# Minibinder substitutions against a cupin type-2 domain-containing protein

The target was a cupin type-2 domain-containing protein from Bacillota.

Target sequence (possibly one domain of the protein): MKLEKISDKIVYNENTISKRMLFNTGKVLNFMLNLKPGQGVPPHNHENSDMIIHVVSGDEGEVVTDGNRTMVTQGDVFHCDGIEMFSLTNTGKENMSCFVVLTPNPSQIYSKEF

Starting minibinder sequence: GLTEKQKEIIAEVARELGKKLGMSEEEVEEAIRQLNAYFDVLLKRGMIKEEELIYDKVYKESEKLVPEYKIMFSQ

The two are predicted to dock like this:
């Protein structure tokens, strides 16, 4: 059993997004995605993986999946099929932190921290 | 879907941008895959036309995305 604390992984960068690893196994990639207002991830997918995101904190986020816009907030949980082109932007006034799970683990290229 | 010619254009653009940004071969290959998916969505949504998938247009769109992809991959 391995234990991590989400509070240790909530870190924001001034000029770039922050990604902090929780668990990186042969089967699962799990990290915190931390976004100051205006920061986000570009449209991207993980063809062979499901993605689950829980908005741990933050007042407003814009999710785009294959061009379709959905607004999310603290407490929301959502799923993306691996073939969907996904983007997320912190459109709110507060810092946003998201708990992200990808399974199967998509590629080691996505497992590095900032 | 994307034609083989369109995929070749996207790959050429991604390699050019990757070279300028100092990206590894692994990073460039993943950027190519992401750009293929991105332009395929734009086509399916009618946001661009097939005849617009030429080098200059692909480069203009990709130069907005590839630096962000590099940030997502590794530093």
């Amino acid at each position: 059993m391995k234990l991590e604390k989400i509070s240790d992984k909530i870190v924001y960068n001034e000029n770039t997004i922050s990604k902090r690893m929780l668990f990186n196994t042969g089967k699962v990639l799990n990290f915190m995605l931390n976004l100051k207002p205006g920061q986000g991830v570009p449209p991207h997918n993980h063809e062979n993986s499901d993605m689950i995101i829980h908005v741990v904190s933050g007042d407003e986020g814009e999710v785009v999946t294959d061009g379709n816009r959905t607004m999310v907030t603290q407490g929301d949980v959502f799923h993306c099929d691996g073939i969907e082109m996904f983007s997320l932007t912190n459109t709110g006034k507060e810092n946003m932190s998201c708990f992200v799970v990808l399974t199967p683990n998509p590629s080691q290229i996505y497992s590095k921290e900032f | 879907g994307l034609t083989e010619k369109q995929k070749e254009i996207i790959a050429e653009v991604a390699r050019e941008l990757g070279k300028k940004l100092g990206m590894s071969e692994e990073e460039v290959e993943e950027a190519i895959r992401q750009l293929n998916a991105y332009f395929d969505v734009l086509l399916k949504r009618g946001m661009i036309k097939e005849e617009e998938l030429i080098y200059d247009k692909v480069y203009k769109e990709s130069e907005k995305l590839v630096p962000e992809y590099k940030i997502m991959f590794s530093q």

All structures and outcomes described here were computed predictions, unverified by experiment.

## Helix 2 and accompanying positions

In trial 1, p.Ala37Tyr + p.Leu65Tyr + p.Phe73His was predicted to be strongly deleterious. In the starting binder, Ala37 rested on target Met85, Phe73 lay against target Ile109 and Tyr110, and Leu65 grazed target Pro42 and Pro43. The variant could not be placed reliably on the target, so crowding by the tyrosines and a less hydrophobic position 73 were only possible explanations. The starting design remained the current lead.

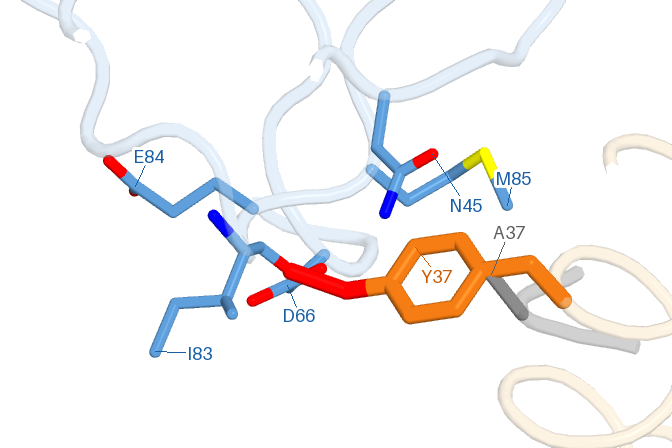
Binder p.Ala37Tyr near target Asn45, Asp66 and Met85, with the old side chain gray, the new one orange and target residues blue. These views use one predicted model apiece and draw its polar contacts as dashes; the description keeps to bonds found in a majority of the models.

Trial 2 made p.Val41Asn, and predicted affinity increased greatly. Binder Val41 had sat against target Asp66 and Met85. Asparagine kept the methionine contact and hydrogen-bonded to Asp66, suggesting that an amide suited this carboxylate better than a nonpolar group did. Binder Arg45 gained contact with target Asp66 and lost its hydrogen bond to target Asn68. Binder Ile71 also reached target Ile17, while binder Tyr69 stopped packing against target Pro43. This variant became the current lead.

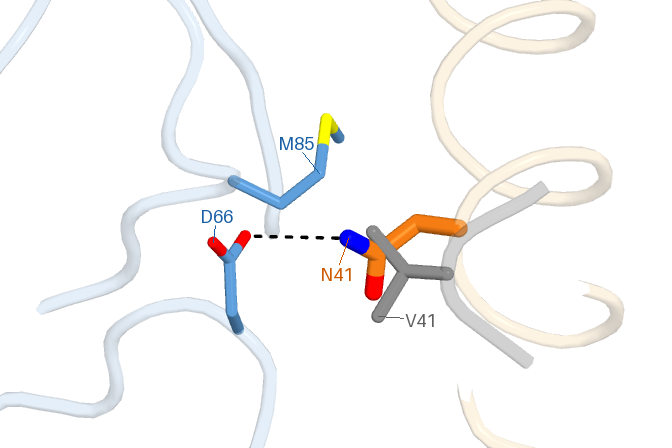
Binder p.Val41Asn beside target Asp66 and Met85.

With p.Arg45Gly, trial 3 was expected to give a weaker binder than the current lead. The arginine had leaned on target Asp66 and hydrogen-bonded to its backbone, whereas glycine made no lasting contact. Glycine's flexibility may also have loosened helix 2.

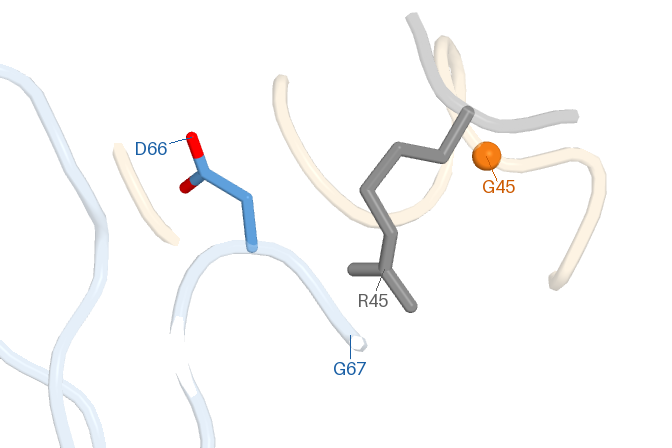
Binder p.Arg45Gly with target Asp66 and Gly67.

Trial 4 combined p.Arg33Ser + p.Leu65Ile + p.Ser74Lys, and predicted affinity decreased sharply. Binder Arg33 had formed a salt bridge with target Glu47 and hydrogen bonds to the side chain and backbone of target Asn45. The short serine kept none of these. Binder positions 65 and 74 only brushed the target before and after, and binder Gln75 stopped packing against target Lys19. Losing the arginine was the likeliest cause, although it was not tested alone.

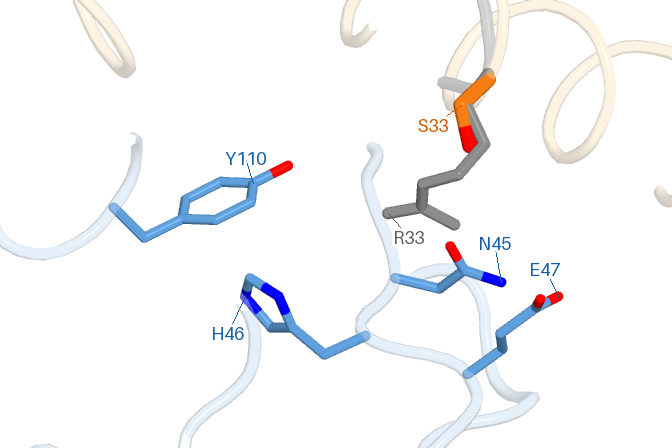
Binder p.Arg33Ser with target Asn45, His46, Glu47 and Tyr110.

## Helix 3 and the tail, near target Pro42 and Lys19

The p.Glu68Phe substitution of trial 5 was predicted to be highly deleterious. Phenylalanine lay against target Pro42 just as glutamate had, but packing was lost elsewhere: binder Glu27, Ala37 and Gln75 no longer rested on target Ile109, Met85 and Lys19, respectively. The rigid, bulky ring may have shifted how the whole binder sat.

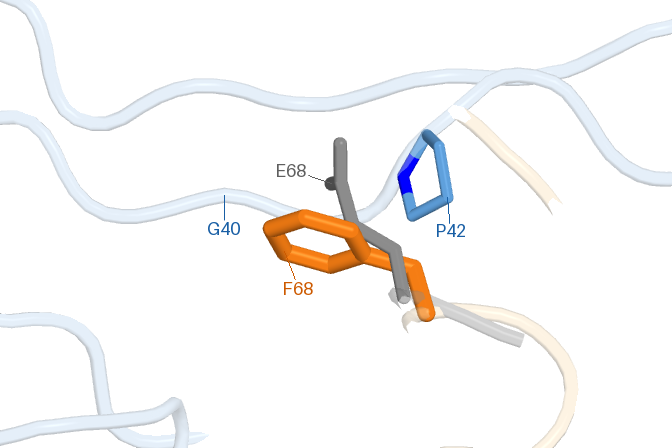
Binder p.Glu68Phe next to target Gly40 and Pro42.

In trial 6, p.Glu68Leu + p.Tyr69Ile + p.Ile71Leu was expected to make a much weaker binder. In the current lead, Glu68 and Tyr69 both touched target Pro42, Tyr69 hydrogen-bonded to the backbone of target Pro43, and Ile71 covered target Thr16 and Ile17. No dependable binding arrangement emerged for the variant. An isoleucine side chain could not have supplied the tyrosine's hydrogen bond, but the effects of the three substitutions were not separable.

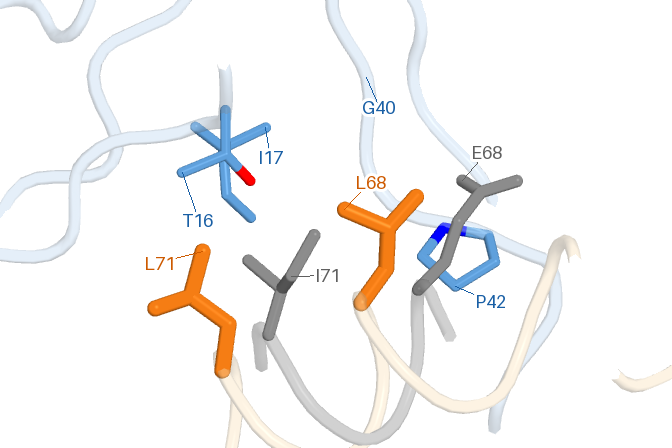
Binder p.Ile71Leu + p.Glu68Leu with target Thr16, Ile17, Gly40 and Pro42.

For p.Arg45Lys + p.Phe73Trp + p.Gln75Thr, in trial 7, predicted affinity decreased greatly. Binder Lys45 still touched target Asp66 but lacked arginine's hydrogen bond to its backbone. Binder Trp73 retained the contacts with target Ile109 and Tyr110. In the binder's tail, Gln75 had hydrogen-bonded to the backbones of target Ile17 and Lys19, while the shorter threonine merely rested on target Glu113. The missing hydrogen bonds plausibly contributed, as might the larger ring at position 73.

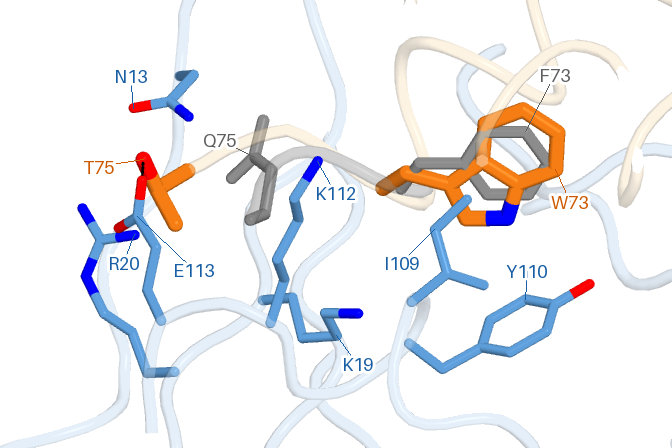
Binder p.Gln75Thr + p.Phe73Trp with target Lys19, Ile109, Tyr110 and Glu113.

Trial 8 tested p.Tyr69His alone, which was predicted to be strongly deleterious. Binder Tyr69 had paired ring packing against target Pro42 with a hydrogen bond to the target Pro43 backbone. With histidine, the binder's placement became uncertain. The smaller ring probably lacked the reach to do both jobs, consistent with the result of removing this tyrosine in trial 6.

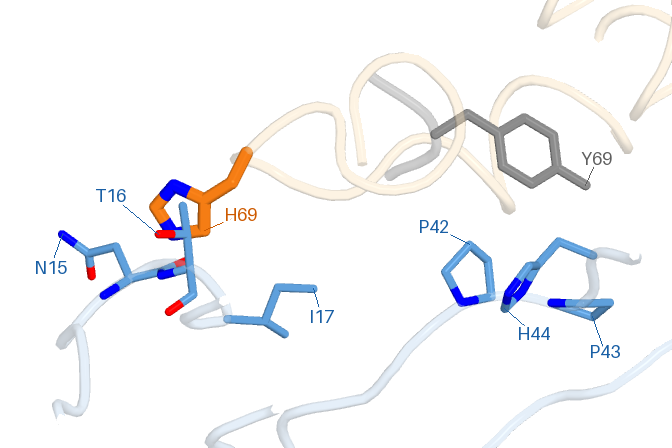
Binder p.Tyr69His, with the variant laid onto the earlier design's pose, near target Ile17, Pro42, Pro43 and His44.

Trial 9 introduced p.Tyr55Phe + p.Glu68Met + p.Gln75Trp, a combination predicted to be beneficial. Binder Trp75 gave up glutamine's hydrogen bonds but spread across target Lys19, Arg20, Met21, Phe31 and Phe114, and hydrogen-bonded to the backbone of target Lys112. Its broad indole ring seemed well suited to this patch of hydrophobic groups and long side chains.

Binder Met68 kept the contact with target Pro42, perhaps fitting more flexibly than phenylalanine had. Binder position 55 had no persistent target contact in either form, and binder Met72 lost contact with target Val41. The tryptophan was the most plausible source of the gain, though it was not isolated. All three substitutions entered the current lead.

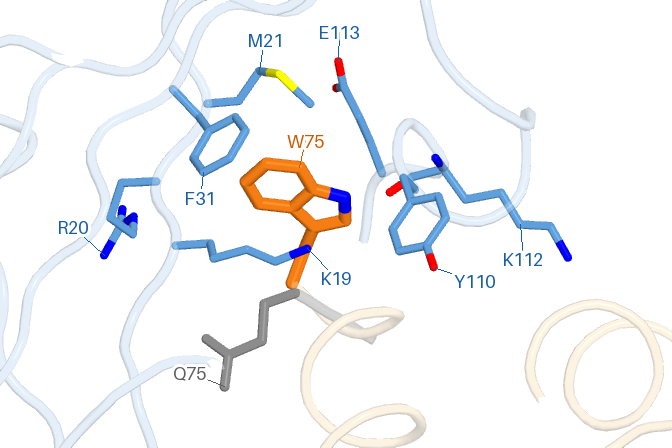
Binder p.Gln75Trp among target Lys19, Arg20, Met21, Phe31 and Lys112.

With p.Met68Gln + p.Phe73Leu + p.Trp75Gln in trial 10, predicted affinity decreased steeply. Binder Gln68 still met target Pro42, and binder Leu73 still met target Ile109 and Tyr110. The visible difference was at binder position 75, where tryptophan's broad packing and hydrogen bond gave way to a glancing contact with target Glu113.

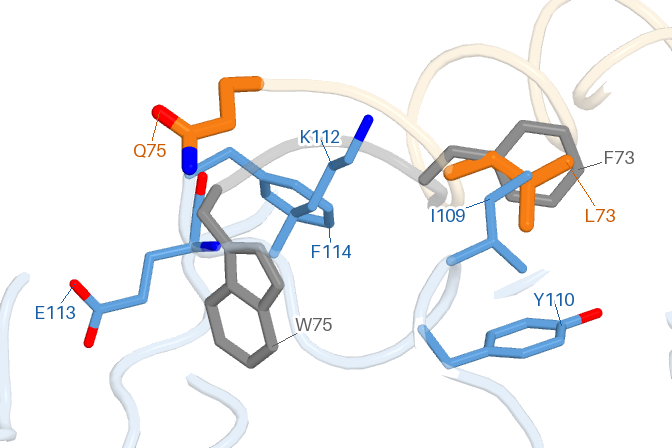
Binder p.Trp75Gln + p.Phe73Leu, with the old binder laid onto the new pose, near target Ile109, Tyr110, Glu113 and Phe114.

Trial 11, p.Ile71Leu + p.Phe73Leu + p.Trp75Gln, was expected to yield a far weaker binder. Binder Leu71 preserved the contacts with target Thr16 and Ile17, but Leu73 touched only target Tyr110, and Gln75 only target Lys19. Binder Met72 lost contact with target Tyr110, while binder Arg33 gained packing against target Glu47. Thinner hydrophobic packing around the binder's C-terminus was a likely explanation.

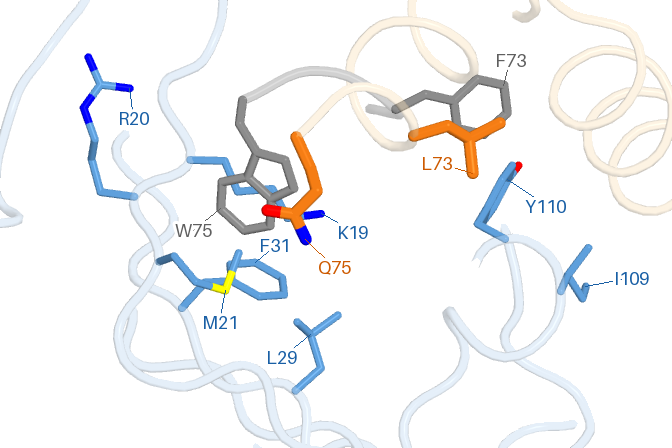
Binder p.Trp75Gln + p.Phe73Leu with target Lys19, Met21, Phe31, Ile109 and Tyr110.

## The binder's outer surface

In trial 12, p.Glu4Lys + p.Lys44Arg + p.Glu63Ala was expected to give a stronger binder. These binder positions, one in each helix, made no sustained target contact before or after, so the contacts did not explain the result. A more positive net charge or a change in helix stability might have contributed. The three substitutions were carried forward in the current lead.

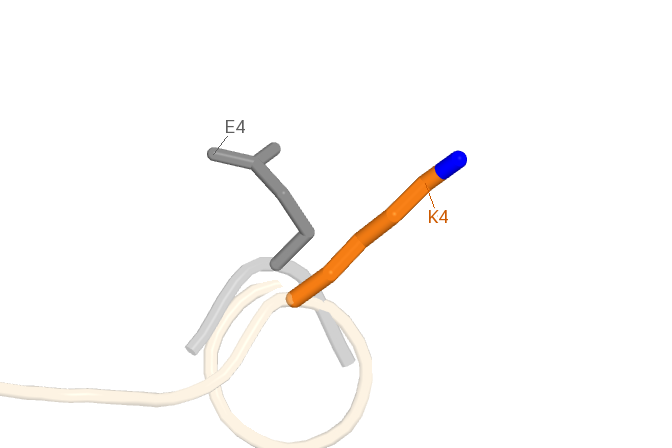
Binder p.Glu4Lys, with no target residue close enough to be drawn.

## Contacts around target His44, Tyr110 and Thr16

Trial 13 made p.Gln34Thr + p.Asn41Tyr + p.Trp75Val, and predicted affinity decreased greatly. Binder Thr34 stayed against target His44 but lost glutamine's hydrogen bonds to target Tyr110 and the target Asn45 backbone. Binder Tyr41 traded the hydrogen bond to target Asp66 for one to the backbone of target Gly67.

In the current lead, Trp75 also covered target Glu113 and directed its hydrogen bond to the target Tyr110 backbone. Valine only skimmed target Lys19 and Met21. Binder Ala37, Arg45 and Met72 lost packing too, although Met72 regained target Val41. With changes this widespread, no single substitution could be blamed.

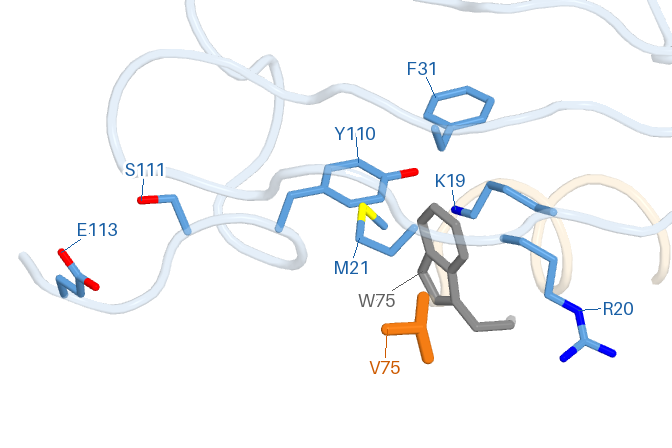
Binder p.Trp75Val with target Lys19, Arg20, Met21, Phe31 and Tyr110.

The combination p.Met72Phe + p.Phe73Leu + p.Trp75Gln in trial 14 was predicted to be highly deleterious. Binder Phe72 kept methionine's packing against target Pro42, His44 and Tyr110 and added target Val41, but its backbone no longer hydrogen-bonded to target Lys19. Binder Leu73 kept its partners, Gln75 scarcely reached target Lys112, and binder Ile71 lost target Ile17. The end of the binder appeared to be less well anchored.

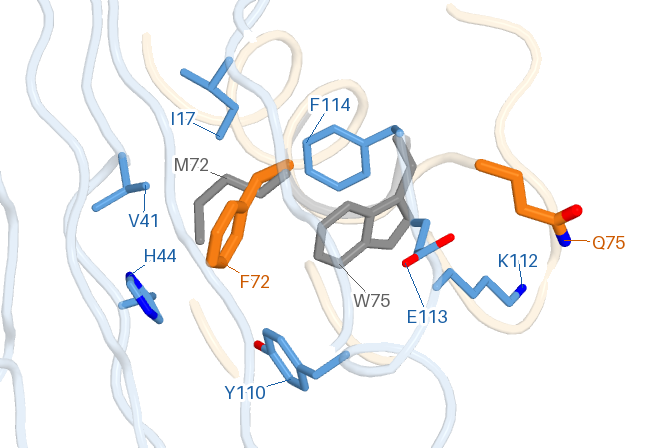
Binder p.Trp75Gln + p.Met72Phe, with the old binder laid onto the new pose, near target Val41, His44, Tyr110 and Lys112.

Trial 15 isolated p.Phe73Leu, which was expected to make a much weaker binder. Leucine still touched target Ile109 and Tyr110, yet binder Glu30 lost contact with target Ile109 and binder Trp75 lost its hydrogen bond to the target Tyr110 backbone. Phenylalanine's flat ring may have held this target segment in place for its other partners. The substitution could therefore have accounted for much of the decline in trials 10, 11 and 14, which could not be assigned simply to the removal of Trp75.

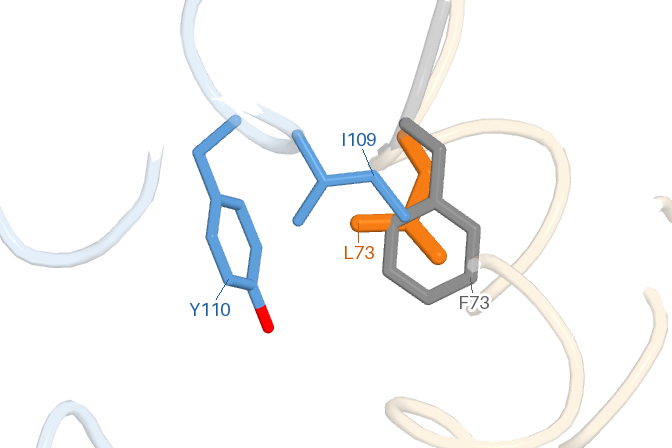
Binder p.Phe73Leu beside target Ile109 and Tyr110.

In trial 16, p.Ile71Gln was predicted to be roughly neutral. Glutamine kept the contact with target Thr16 and lost the one with target Ile17, suggesting that hydrophobic packing here contributed little. The current lead retained isoleucine.

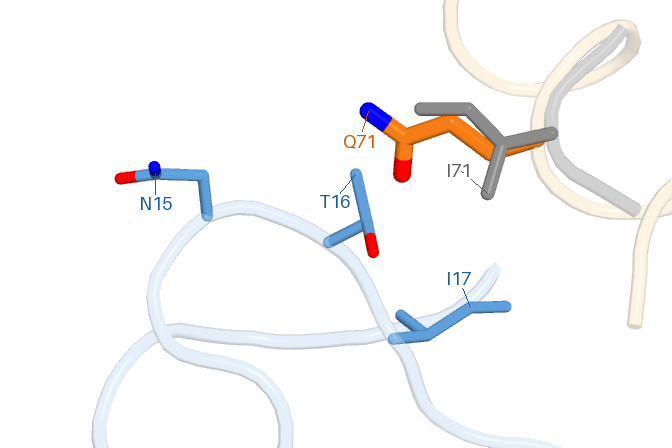
Binder p.Ile71Gln with target Asn15, Thr16 and Ile17.

For trial 17, p.Glu30Ser + p.Tyr38Val + p.Trp75Tyr, predicted affinity decreased sharply. Binder Glu30 had lain along target Ile109 and Tyr110 and hydrogen-bonded to the latter, whereas serine just grazed Ile109. Binder Val38 kept target Met85 but lost target Pro43, and binder Tyr75 rested only on target Lys112.

Binder Glu26 also lost its salt bridge to target Lys112, binder Glu27 its contact with target Ile109, and binder Arg33 its hydrogen bond to the target Asn45 backbone. Shrinking three side chains at once seemed to loosen both helix 2 and the tail.

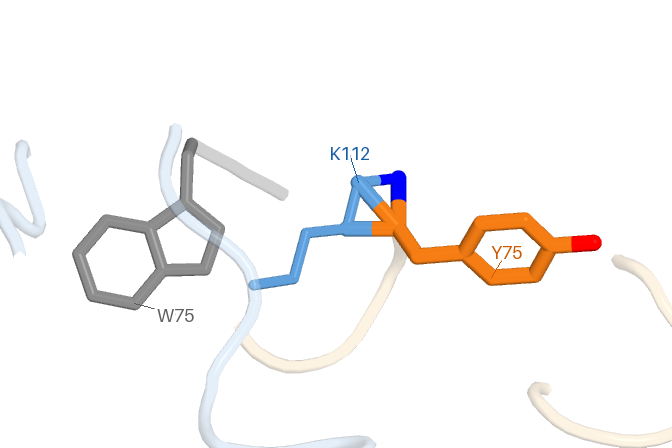
Binder p.Trp75Tyr, with the old binder laid onto the new pose, beside target Lys112.

Trial 18 tested p.Met72His, which was predicted to be strongly deleterious. Histidine preserved the backbone hydrogen bond to target Lys19 and the packing against target Pro42, His44 and Tyr110. It even added contact with target Val41 and a hydrogen bond to target His44, so the contacts did not account for the outcome. Burying a rigid, polar ring in place of flexible, nonpolar methionine may have cost more than the new bond returned.

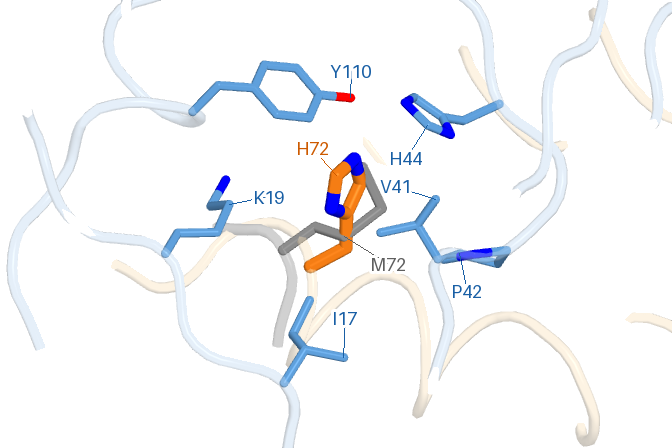
Binder p.Met72His among target Lys19, Val41, Pro42, His44 and Tyr110.

## The whole interface

The best design came from trial 12 and was expected to be a much stronger binder than the start, with a confidently predicted interface. It carried p.Glu4Lys + p.Val41Asn + p.Lys44Arg + p.Tyr55Phe + p.Glu63Ala + p.Glu68Met + p.Gln75Trp.

Final sequence: GLTKKQKEIIAEVARELGKKLGMSEEEVEEAIRQLNAYFDNLLRRGMIKEEELIFDKVYKESAKLVPMYKIMFSW

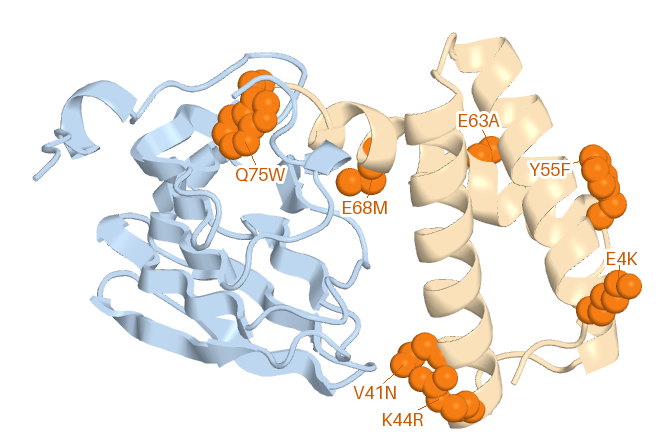
The whole final complex, with the target pale blue, the binder pale orange and side chains that differ from the start as orange spheres.

On binder helix 2, the predictions favored side chains able to make polar bonds. Single substitutions supported Asn41 and Arg45, both facing target Asp66. Combined substitutions pointed less directly to Arg33 for target Asn45 and Glu47, and to Glu30 and Gln34 for target Tyr110.

On helix 3 and the tail, the predictions favored aromatic and hydrophobic side chains of particular shapes: Tyr69 at target Pro42 and Pro43, Met72 beside target His44, Phe73 on target Ile109 and Tyr110, and probably Trp75 across target Lys19, Met21, Phe31 and Phe114. Binder position 71 tolerated glutamine.

The predictions argued against shortening the polar side chains of helix 2, and against phenylalanine at binder position 68, histidine at 69 or 72, and leucine at 73. At positions 68, 72 and 73, touching the same target residues was not enough to preserve predicted affinity.